The target is a bacterial EVE domain-containing protein.

Target sequence: MNYWLFKSEPDAWSWDQQKAKGAVGEEWDGIRNYQARNNMRKMQLGDQGFFYHSNKGLEIVGIVEVCALSHPDSTTDDERWDCVDIKAVKDMPIPVTLKQVKNTPELAEMALVKSMRLSVQPVTEKEWKLVCKMGGL

Starting minibinder sequence: QKRVFSKREIEVFSDAFAVFMEQGGEFSAASFHAYLKEVVASGGASPELAALAGSMDEAEVAQMLRLLDREAERHQREHRLYHRNGLEPQQQ

This is the structural model for those sequences.
Amino acid sequence: MNYWLFKSEPDAWSWDQQKAKGAVGEEWDGIRNYQARNNMRKMQLGDQGFFYHSNKGLEIVGIVEVCALSHPDSTTDDERWDCVDIKAVKDMPIPVTLKQVKNTPELAEMALVKSMRLSVQPVTEKEWKLVCKMGGL
Amino acid sequence: QKRVFSKREIEVFSDAFAVFMEQGGEFSAASFHAYLKEVVASGGASPELAALAGSMDEAEVAQMLRLLDREAERHQREHRLYHRNGLEPQQQ
């Protein structure tokens, strides 16, 4: 079981919009960062992720699950680019802010802190459990 | 302080970075700068890449990587906005 974090600007694609897709989920298309694309290629079915609102939110608001493996991004003919599918699993009972993460010494090496422009990031199991606890899970 | 890169320089850099990442390269300015030096030294670089790599220090590599990251973030945002604001709802 691997853990991830997916960044989305809420004005562009919000947690509410992701939840509205239900159990079918949504292709995580439009990714043009090679590091993020390589991270998606490492995902397995059932891997879990945080849904993070960037820009105006700056908080982890929900949990998603990988429901389709990396495959060609259907929005481009360029075969360099992939997407995965993710579906909403549950709300974070208490949103976990970037400020809270930065103020938590055990999370100092989290990619959310160290790789701020990377929109699809790995999360360690230790980081996952601590952030879930901070969010009331 | 900051360097202005031409469209061609950005393209040459991006193409080299694509190869580096496809080979499993670590995403960091230090790692990619070291990779560029090795490719140039081995004779595997095009004349354009060799000239570009020879003109850059690690801070300039970091600057270019940040530029590529910002462009990818912009693309993701604009892509999502377009999808959300399509001509009409497509749900069933």

All structures and binding outcomes described here are computed predictions, and none has been measured.

## Round 1: position 76

Q: The starting design is the first baseline. Its Gln76 rests against target Ile31 and hydrogen-bonds to Ser119 and the Lys7 backbone. What does Gln76→Arg do?

A: Computed binding goes down sharply, and the mutation is dropped. The binder can no longer be placed reliably on the target. Arginine is probably too long for a site where glutamine's neutral amide reaches two partners.

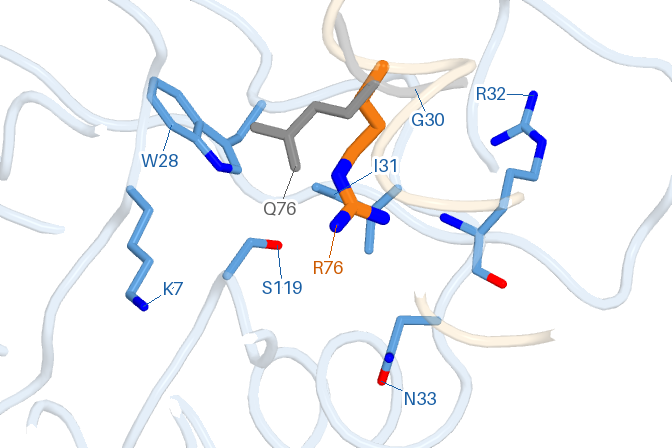
Gln76→Arg overlaid on the baseline pose near target Lys7, Ile31 and Ser119, with the old side chain gray, the new one orange and target residues blue. Here and below, any dashes link polar atoms that lie close in one sampled model; the discussion ignores those that don't recur across predictions.

## Round 2: positions 27, 66 and 79

Q: Binder Phe27 touches target Gln35, while binder Arg66 has no steady partner. Binder His79 hydrogen-bonds to target Asp29 and also contacts Gly30 and Thr75. How do Phe27→Leu, Arg66→Ala and His79→Tyr fare together?

A: Computed binding is about the same, so the baseline stays. Leu27 still meets Gln35, and Ala66 remains unengaged. Tyr79 lies against Asp29 and Thr75 without the hydrogen bond, and binder Gln76 loses its bond to target Lys7. The contacts do not explain why these losses cost so little.

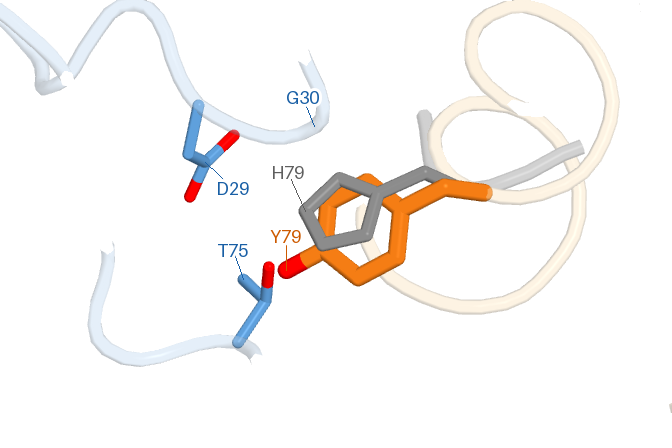
His79→Tyr beside target Asp29, Gly30 and Thr75.

## Round 3: positions 69 and 84

Q: In the binder's fourth helix, Asp69 hydrogen-bonds to target Asn33 and touches Arg117, while Arg84 only grazes target Ala12. What follows from Asp69→Glu with Arg84→Lys?

A: The calculation favors the pair, which enters the baseline. Glu69 keeps the Arg117 contact but loses the hydrogen bond. Lys84 lies against target Trp13, forms salt bridges with Glu26 and Asp29, and bonds to the Glu27 backbone. Binder Arg80 also gains hydrogen bonds to target Ser8 and the Lys7 backbone. These gains plausibly outweigh the loss, though neither mutation is tested alone here.

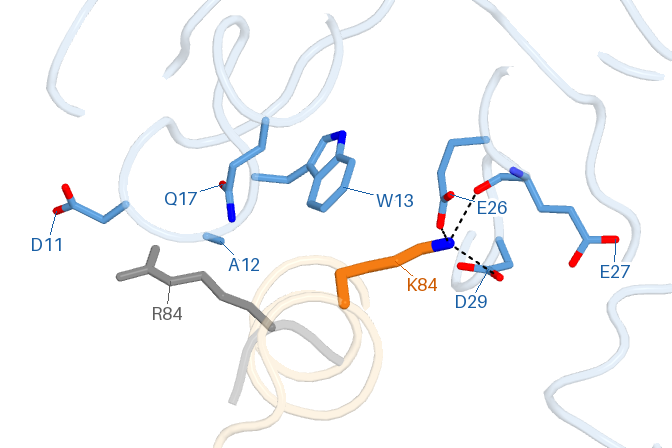
Arg84→Lys among target Ala12, Trp13, Glu26, Glu27 and Asp29.

## Round 4: position 18

Q: Ala18, in the binder's first helix, sits against target Tyr34. What happens when Ala18→Gly removes its methyl group?

A: Computed binding goes up, and Gly18 is carried forward. It only brushes Tyr34. Glycine usually costs helix stability, but here the extra room may let the tyrosine ring settle better against the helix.

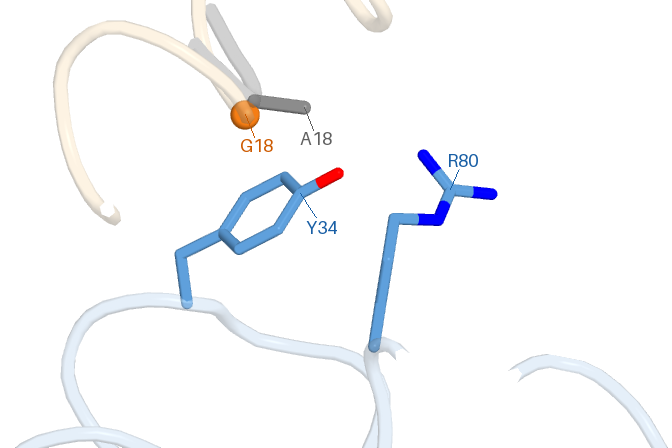
Ala18→Gly near target Tyr34 and Arg80.

## Round 5: position 72

Q: Binder Ala72 nestles against target Arg32 and Asn33. How does the calculation treat Ala72→Arg?

A: It strongly disfavors the mutation, so Ala72 stays. No dependable bound arrangement emerges. A long cationic side chain probably cannot fit where a methyl group sat, especially beside the positive charge of Arg32.

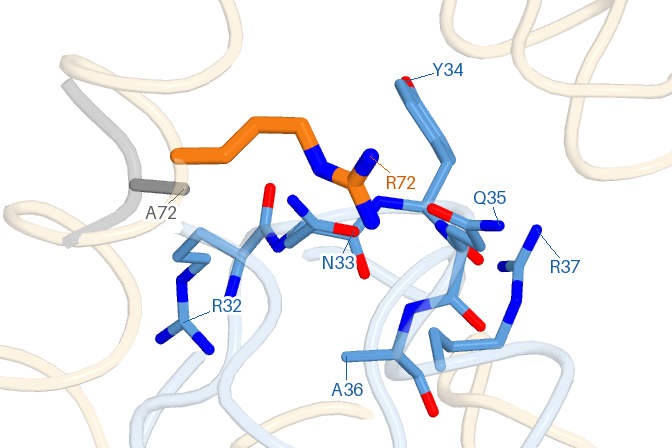
Ala72→Arg overlaid on the baseline pose, with target Arg32 through Arg37.

## Round 6: position 69

Q: Binder Glu69 contacts target Arg117. What is the effect of returning to the starting residue with Glu69→Asp?

A: Computed binding goes up, and Asp69 joins the baseline. The hydrogen bond to target Asn33 returns and the Arg117 contact remains, so the shorter side chain seems to position its carboxylate better. This also suggests that Lys84 supplied the gain in round 3.

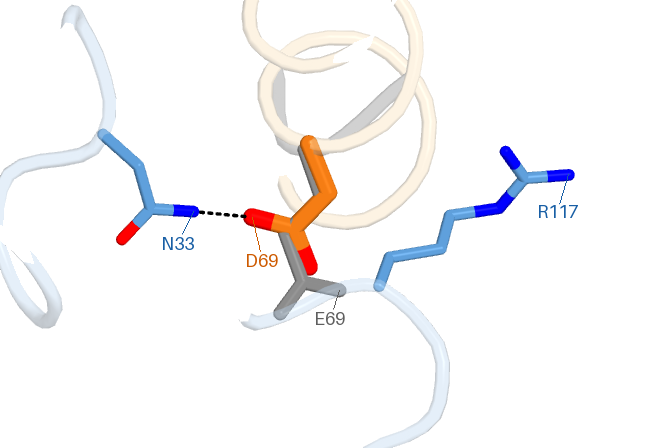
Glu69→Asp with target Asn33 and Arg117.

## Round 7: positions 22, 27 and 80

Q: Binder Glu22 forms salt bridges with target Arg37 and Arg41, and binder Phe27 touches target Gln35. Binder Arg80 contacts target Ala12, Trp13 and Trp28 while bonding to Ser8 and the Lys7 backbone. What comes of Glu22→Asp, Phe27→Leu and Arg80→Phe?

A: The combination is favored by the calculation, and all three are kept. Asp22 pairs only with Arg37, and Leu27 retains Gln35. Phe80 gives up the hydrogen bonds and fits against Ser8, Ala12, Trp13 and Trp28. An aromatic ring beside two tryptophans is a plausible source of the gain, but its share is not isolated.

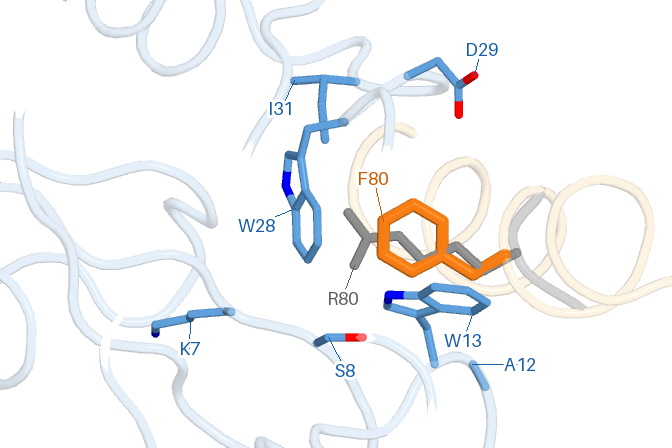
Binder Arg80→Phe among target Ser8, Ala12, Trp13 and Trp28.

## Round 8: positions 21, 73 and 75

Q: Binder Met21 lies across target Tyr34 and Gln35, its backbone bonded to Asn38. Binder Glu73 touches target Arg117, and binder His75 meets target Arg32 and Gly30, bonding to the latter's backbone. Where do Met21→Ala, Glu73→Asp and His75→Asn lead?

A: Computed binding goes far down, and none is retained. Ala21 loses Gln35, Asp73 scarcely reaches Arg117, and Asn75 keeps only Arg32. Binder Leu27 picks up target Tyr34, but shortening three side chains probably removes too much packing. No single mutation can be blamed.

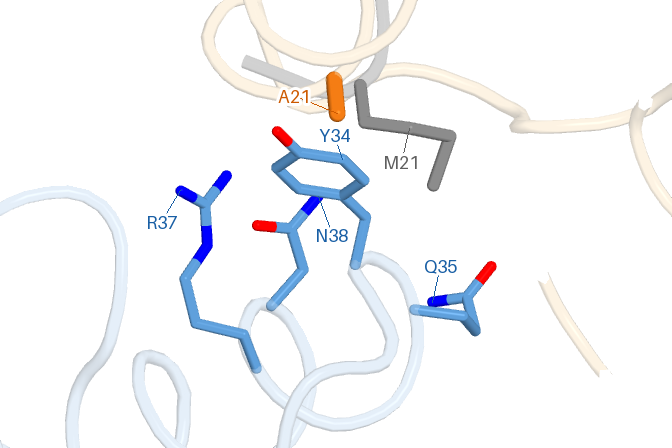
Met21→Ala beside target Tyr34, Gln35 and Asn38.

## Round 9: position 14

Q: Binder Ser14 makes only glancing contact with target Tyr34. What does Ser14→Gly do?

A: Computed binding holds about level, and the baseline keeps serine. Gly14 touches Tyr34 just as lightly, suggesting that the serine hydroxyl contributes little.

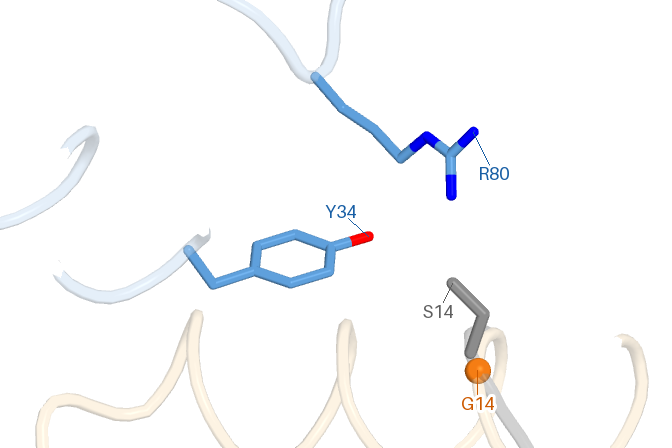
Ser14→Gly near target Tyr34 and Arg80.

## Round 10: positions 80 and 81

Q: Binder Phe80 contacts target Ser8, Ala12, Trp13 and Trp28, and its neighbor Leu81 also touches Ala12. How do Phe80→Thr and Leu81→Ile fare?

A: The calculation disfavors them, leaving the baseline in place. Ile81 still meets Ala12, but Thr80 reaches only Ala12 and Trp13. The lost packing may be responsible, although two beta-branched residues could also weaken the helix.

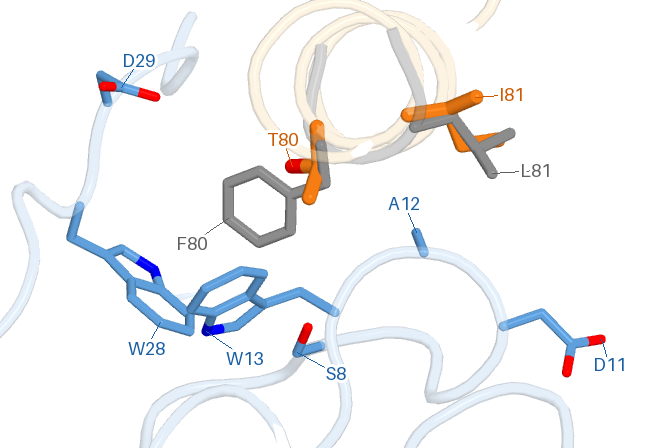
Phe80→Thr and Leu81→Ile with target Ser8, Ala12, Trp13 and Trp28.

## Round 11: position 87

Q: Leu87 lies in a binder loop and has no lasting contact with the target. What follows from Leu87→Val?

A: The calculation shows no clear preference, so Leu87 remains. Valine finds no steady partner either, which likely explains the indifference.

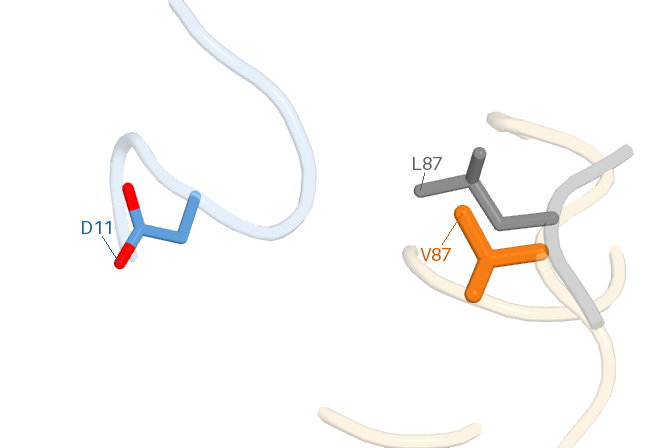
Leu87→Val shown with target Asp11.

## Round 12: position 84

Q: Binder Lys84 rests on target Trp13, pairs with Glu26 and Asp29, and bonds to the Glu27 backbone. What happens with Lys84→Phe?

A: Computed binding hardly moves, and lysine is kept. Phe84 loses the polar interactions but lies against Trp13, Glu26, Trp28 and Asp29, while binder Phe80 loses touch with target Ala12. Broader packing apparently compensates for the salt bridges.

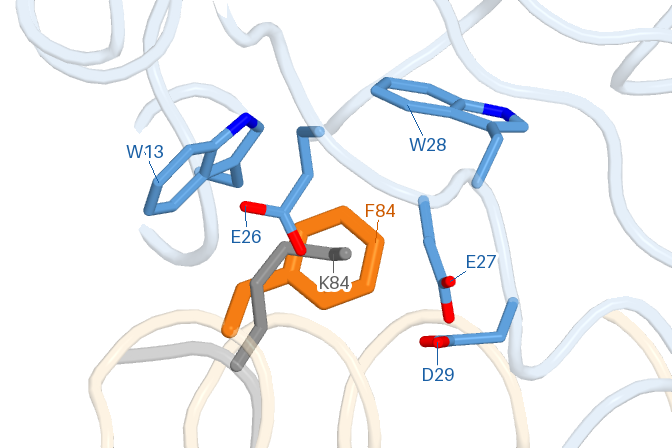
Lys84→Phe among target Trp13, Glu26, Trp28 and Asp29.

## Round 13: positions 18 and 22

Q: Binder Gly18 skims target Tyr34, and binder Asp22 forms a salt bridge with target Arg37. What is the result of Gly18→Ile with Asp22→Gln?

A: Computed binding goes down steeply, and both are discarded. Ile18 presses against the target's Tyr34 and Arg80, while Gln22 has no stable partner. Crowding at position 18 would agree with round 4, but the missing salt bridge may matter too.

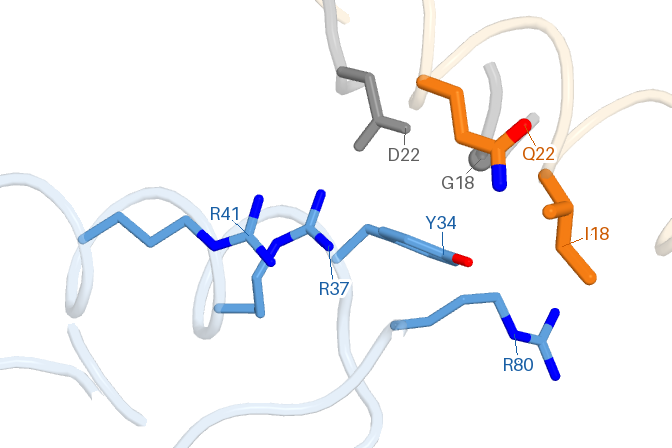
Gly18→Ile and Asp22→Gln near target Tyr34, Arg37, Arg41 and Arg80.

## Round 14: positions 22, 80 and 81

Q: Binder Asp22 pairs with target Arg37. Binder Phe80 meets target Ser8, Trp13 and Trp28, and shares target Ala12 with binder Leu81. How does the calculation treat Asp22→Glu, Phe80→Lys and Leu81→Tyr?

A: The set is disfavored, so the baseline stands. Glu22 adds a salt bridge to target Arg41, Tyr81 keeps Ala12, and Lys80 loses Ser8. A flexible, charged lysine may suit the tryptophan patch less well than a ring does, though the three effects cannot be separated.

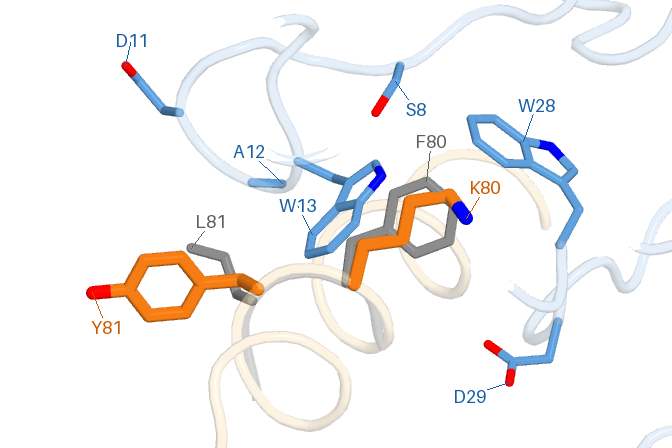
Phe80→Lys and Leu81→Tyr beside target Ser8, Ala12, Trp13 and Trp28.

## Round 15: positions 14 and 17

Q: Binder Ser14 grazes target Tyr34, and binder Phe17 leans on the same residue. What do Ser14→Asp and Phe17→Leu do together?

A: Computed binding goes up, making this the new baseline. Asp14 lies against Tyr34, hydrogen-bonds to it through both backbone and side chain, and forms a salt bridge with target Arg80. Leu17 preserves the Tyr34 contact. The added polar interactions are a likely reason, but the smaller leucine may also help.

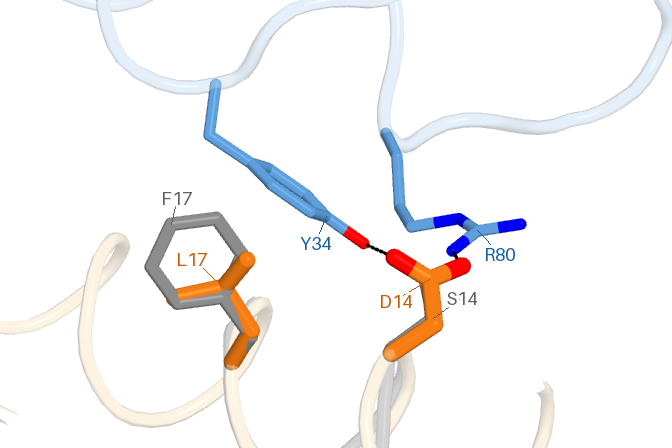
Ser14→Asp and Phe17→Leu with target Tyr34 and Arg80.

## Round 16: positions 27 and 80

Q: Binder Leu27 touches target Gln35, and binder Phe80 spans target Ser8, Ala12, Trp13 and Trp28. Where do Leu27→Thr and Phe80→Val take computed binding?

A: It goes down, and neither is adopted. Thr27 hardly reaches Gln35, and Val80 loses Ser8 and Trp28, as threonine did there. Being hydrophobic may not suffice at position 80 without enough size, although the thinner contact at 27 could contribute.

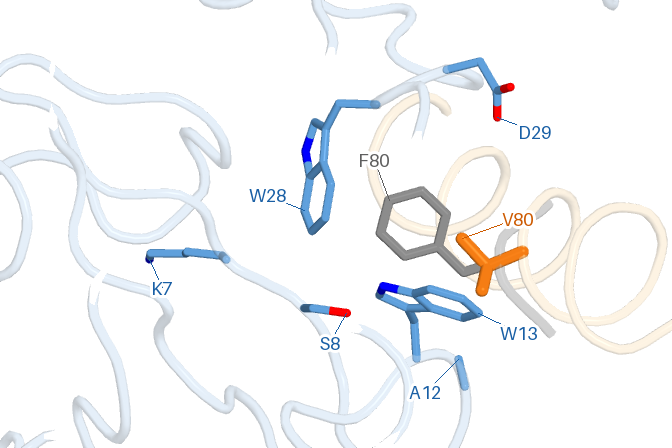
Phe80→Val among target Ser8, Ala12, Trp13 and Trp28.

## Round 17: position 75

Q: Binder His75 lies against target Gly30 and Arg32 and hydrogen-bonds to the Gly30 backbone. What comes of His75→Tyr?

A: Computed binding is essentially unchanged, so histidine stays. Tyr75 covers the same two residues but bonds to Arg32 instead, and binder Asp22 gains a salt bridge with target Arg41. Either polar ring appears to serve here.

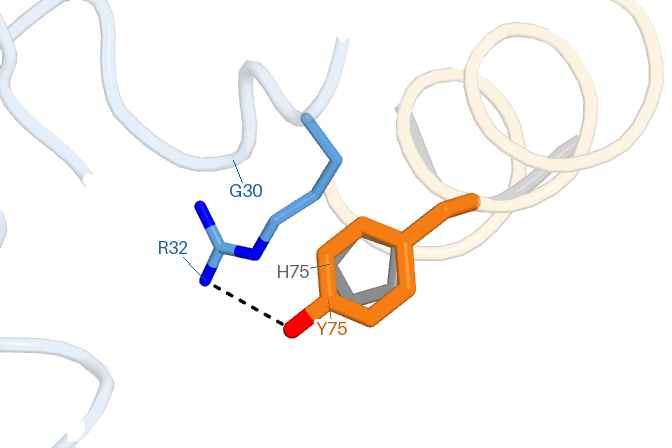
His75→Tyr beside target Gly30 and Arg32.

## What the predictions favor

The best design is the baseline from round 15, with far better computed binding than the start. It carries Ser14→Asp, Phe17→Leu, Ala18→Gly, Glu22→Asp, Phe27→Leu, Arg80→Phe and Arg84→Lys.

Final sequence: QKRVFSKREIEVFDDALGVFMDQGGELSAASFHAYLKEVVASGGASPELAALAGSMDEAEVAQMLRLLDREAERHQREHFLYHKNGLEPQQQ

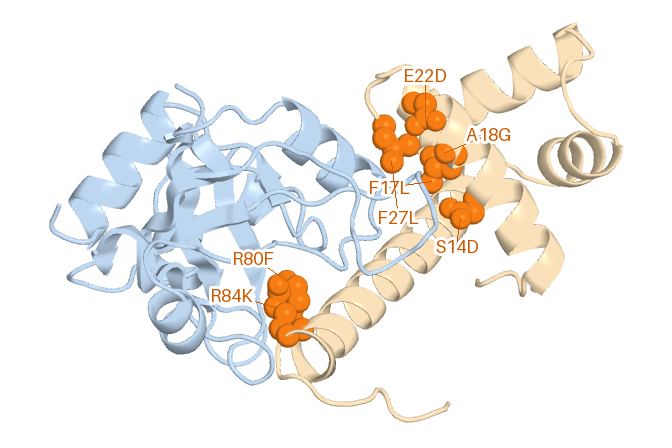
The final complex, with the target pale blue, the binder pale orange and side chains that differ from the start as orange spheres.

The binder's fourth helix carries most of the modelled interface. The predictions favor Asp69 for bonding to target Asn33, a small Ala72 against target Arg32 and Asn33, and a neutral Gln76 reaching target Lys7 and Ser119. They lean toward phenylalanine at binder position 80, against target Trp13 and Trp28, although that position never changes alone. Binder position 75 accepts histidine or tyrosine, and position 84 does about equally well with lysine's salt bridges or phenylalanine's packing.

The binder's first helix gathers around target Tyr34. The favored arrangement has nonpolar Leu17 and Met21 against the ring, Gly18 leaving it room, and acidic Asp14 and Asp22 facing target Arg80 and Arg37. Of these choices, only Gly18 is tested on its own. In the nearby binder loop, leucine or phenylalanine at 27 maintains contact with target Gln35.

The predictions argue most clearly against arginine at binder positions 72 and 76. They also disfavor combinations that add bulk at 18 while neutralizing 22, shorten 21, 73 and 75 together, or replace the ring at 80 with a small or charged side chain.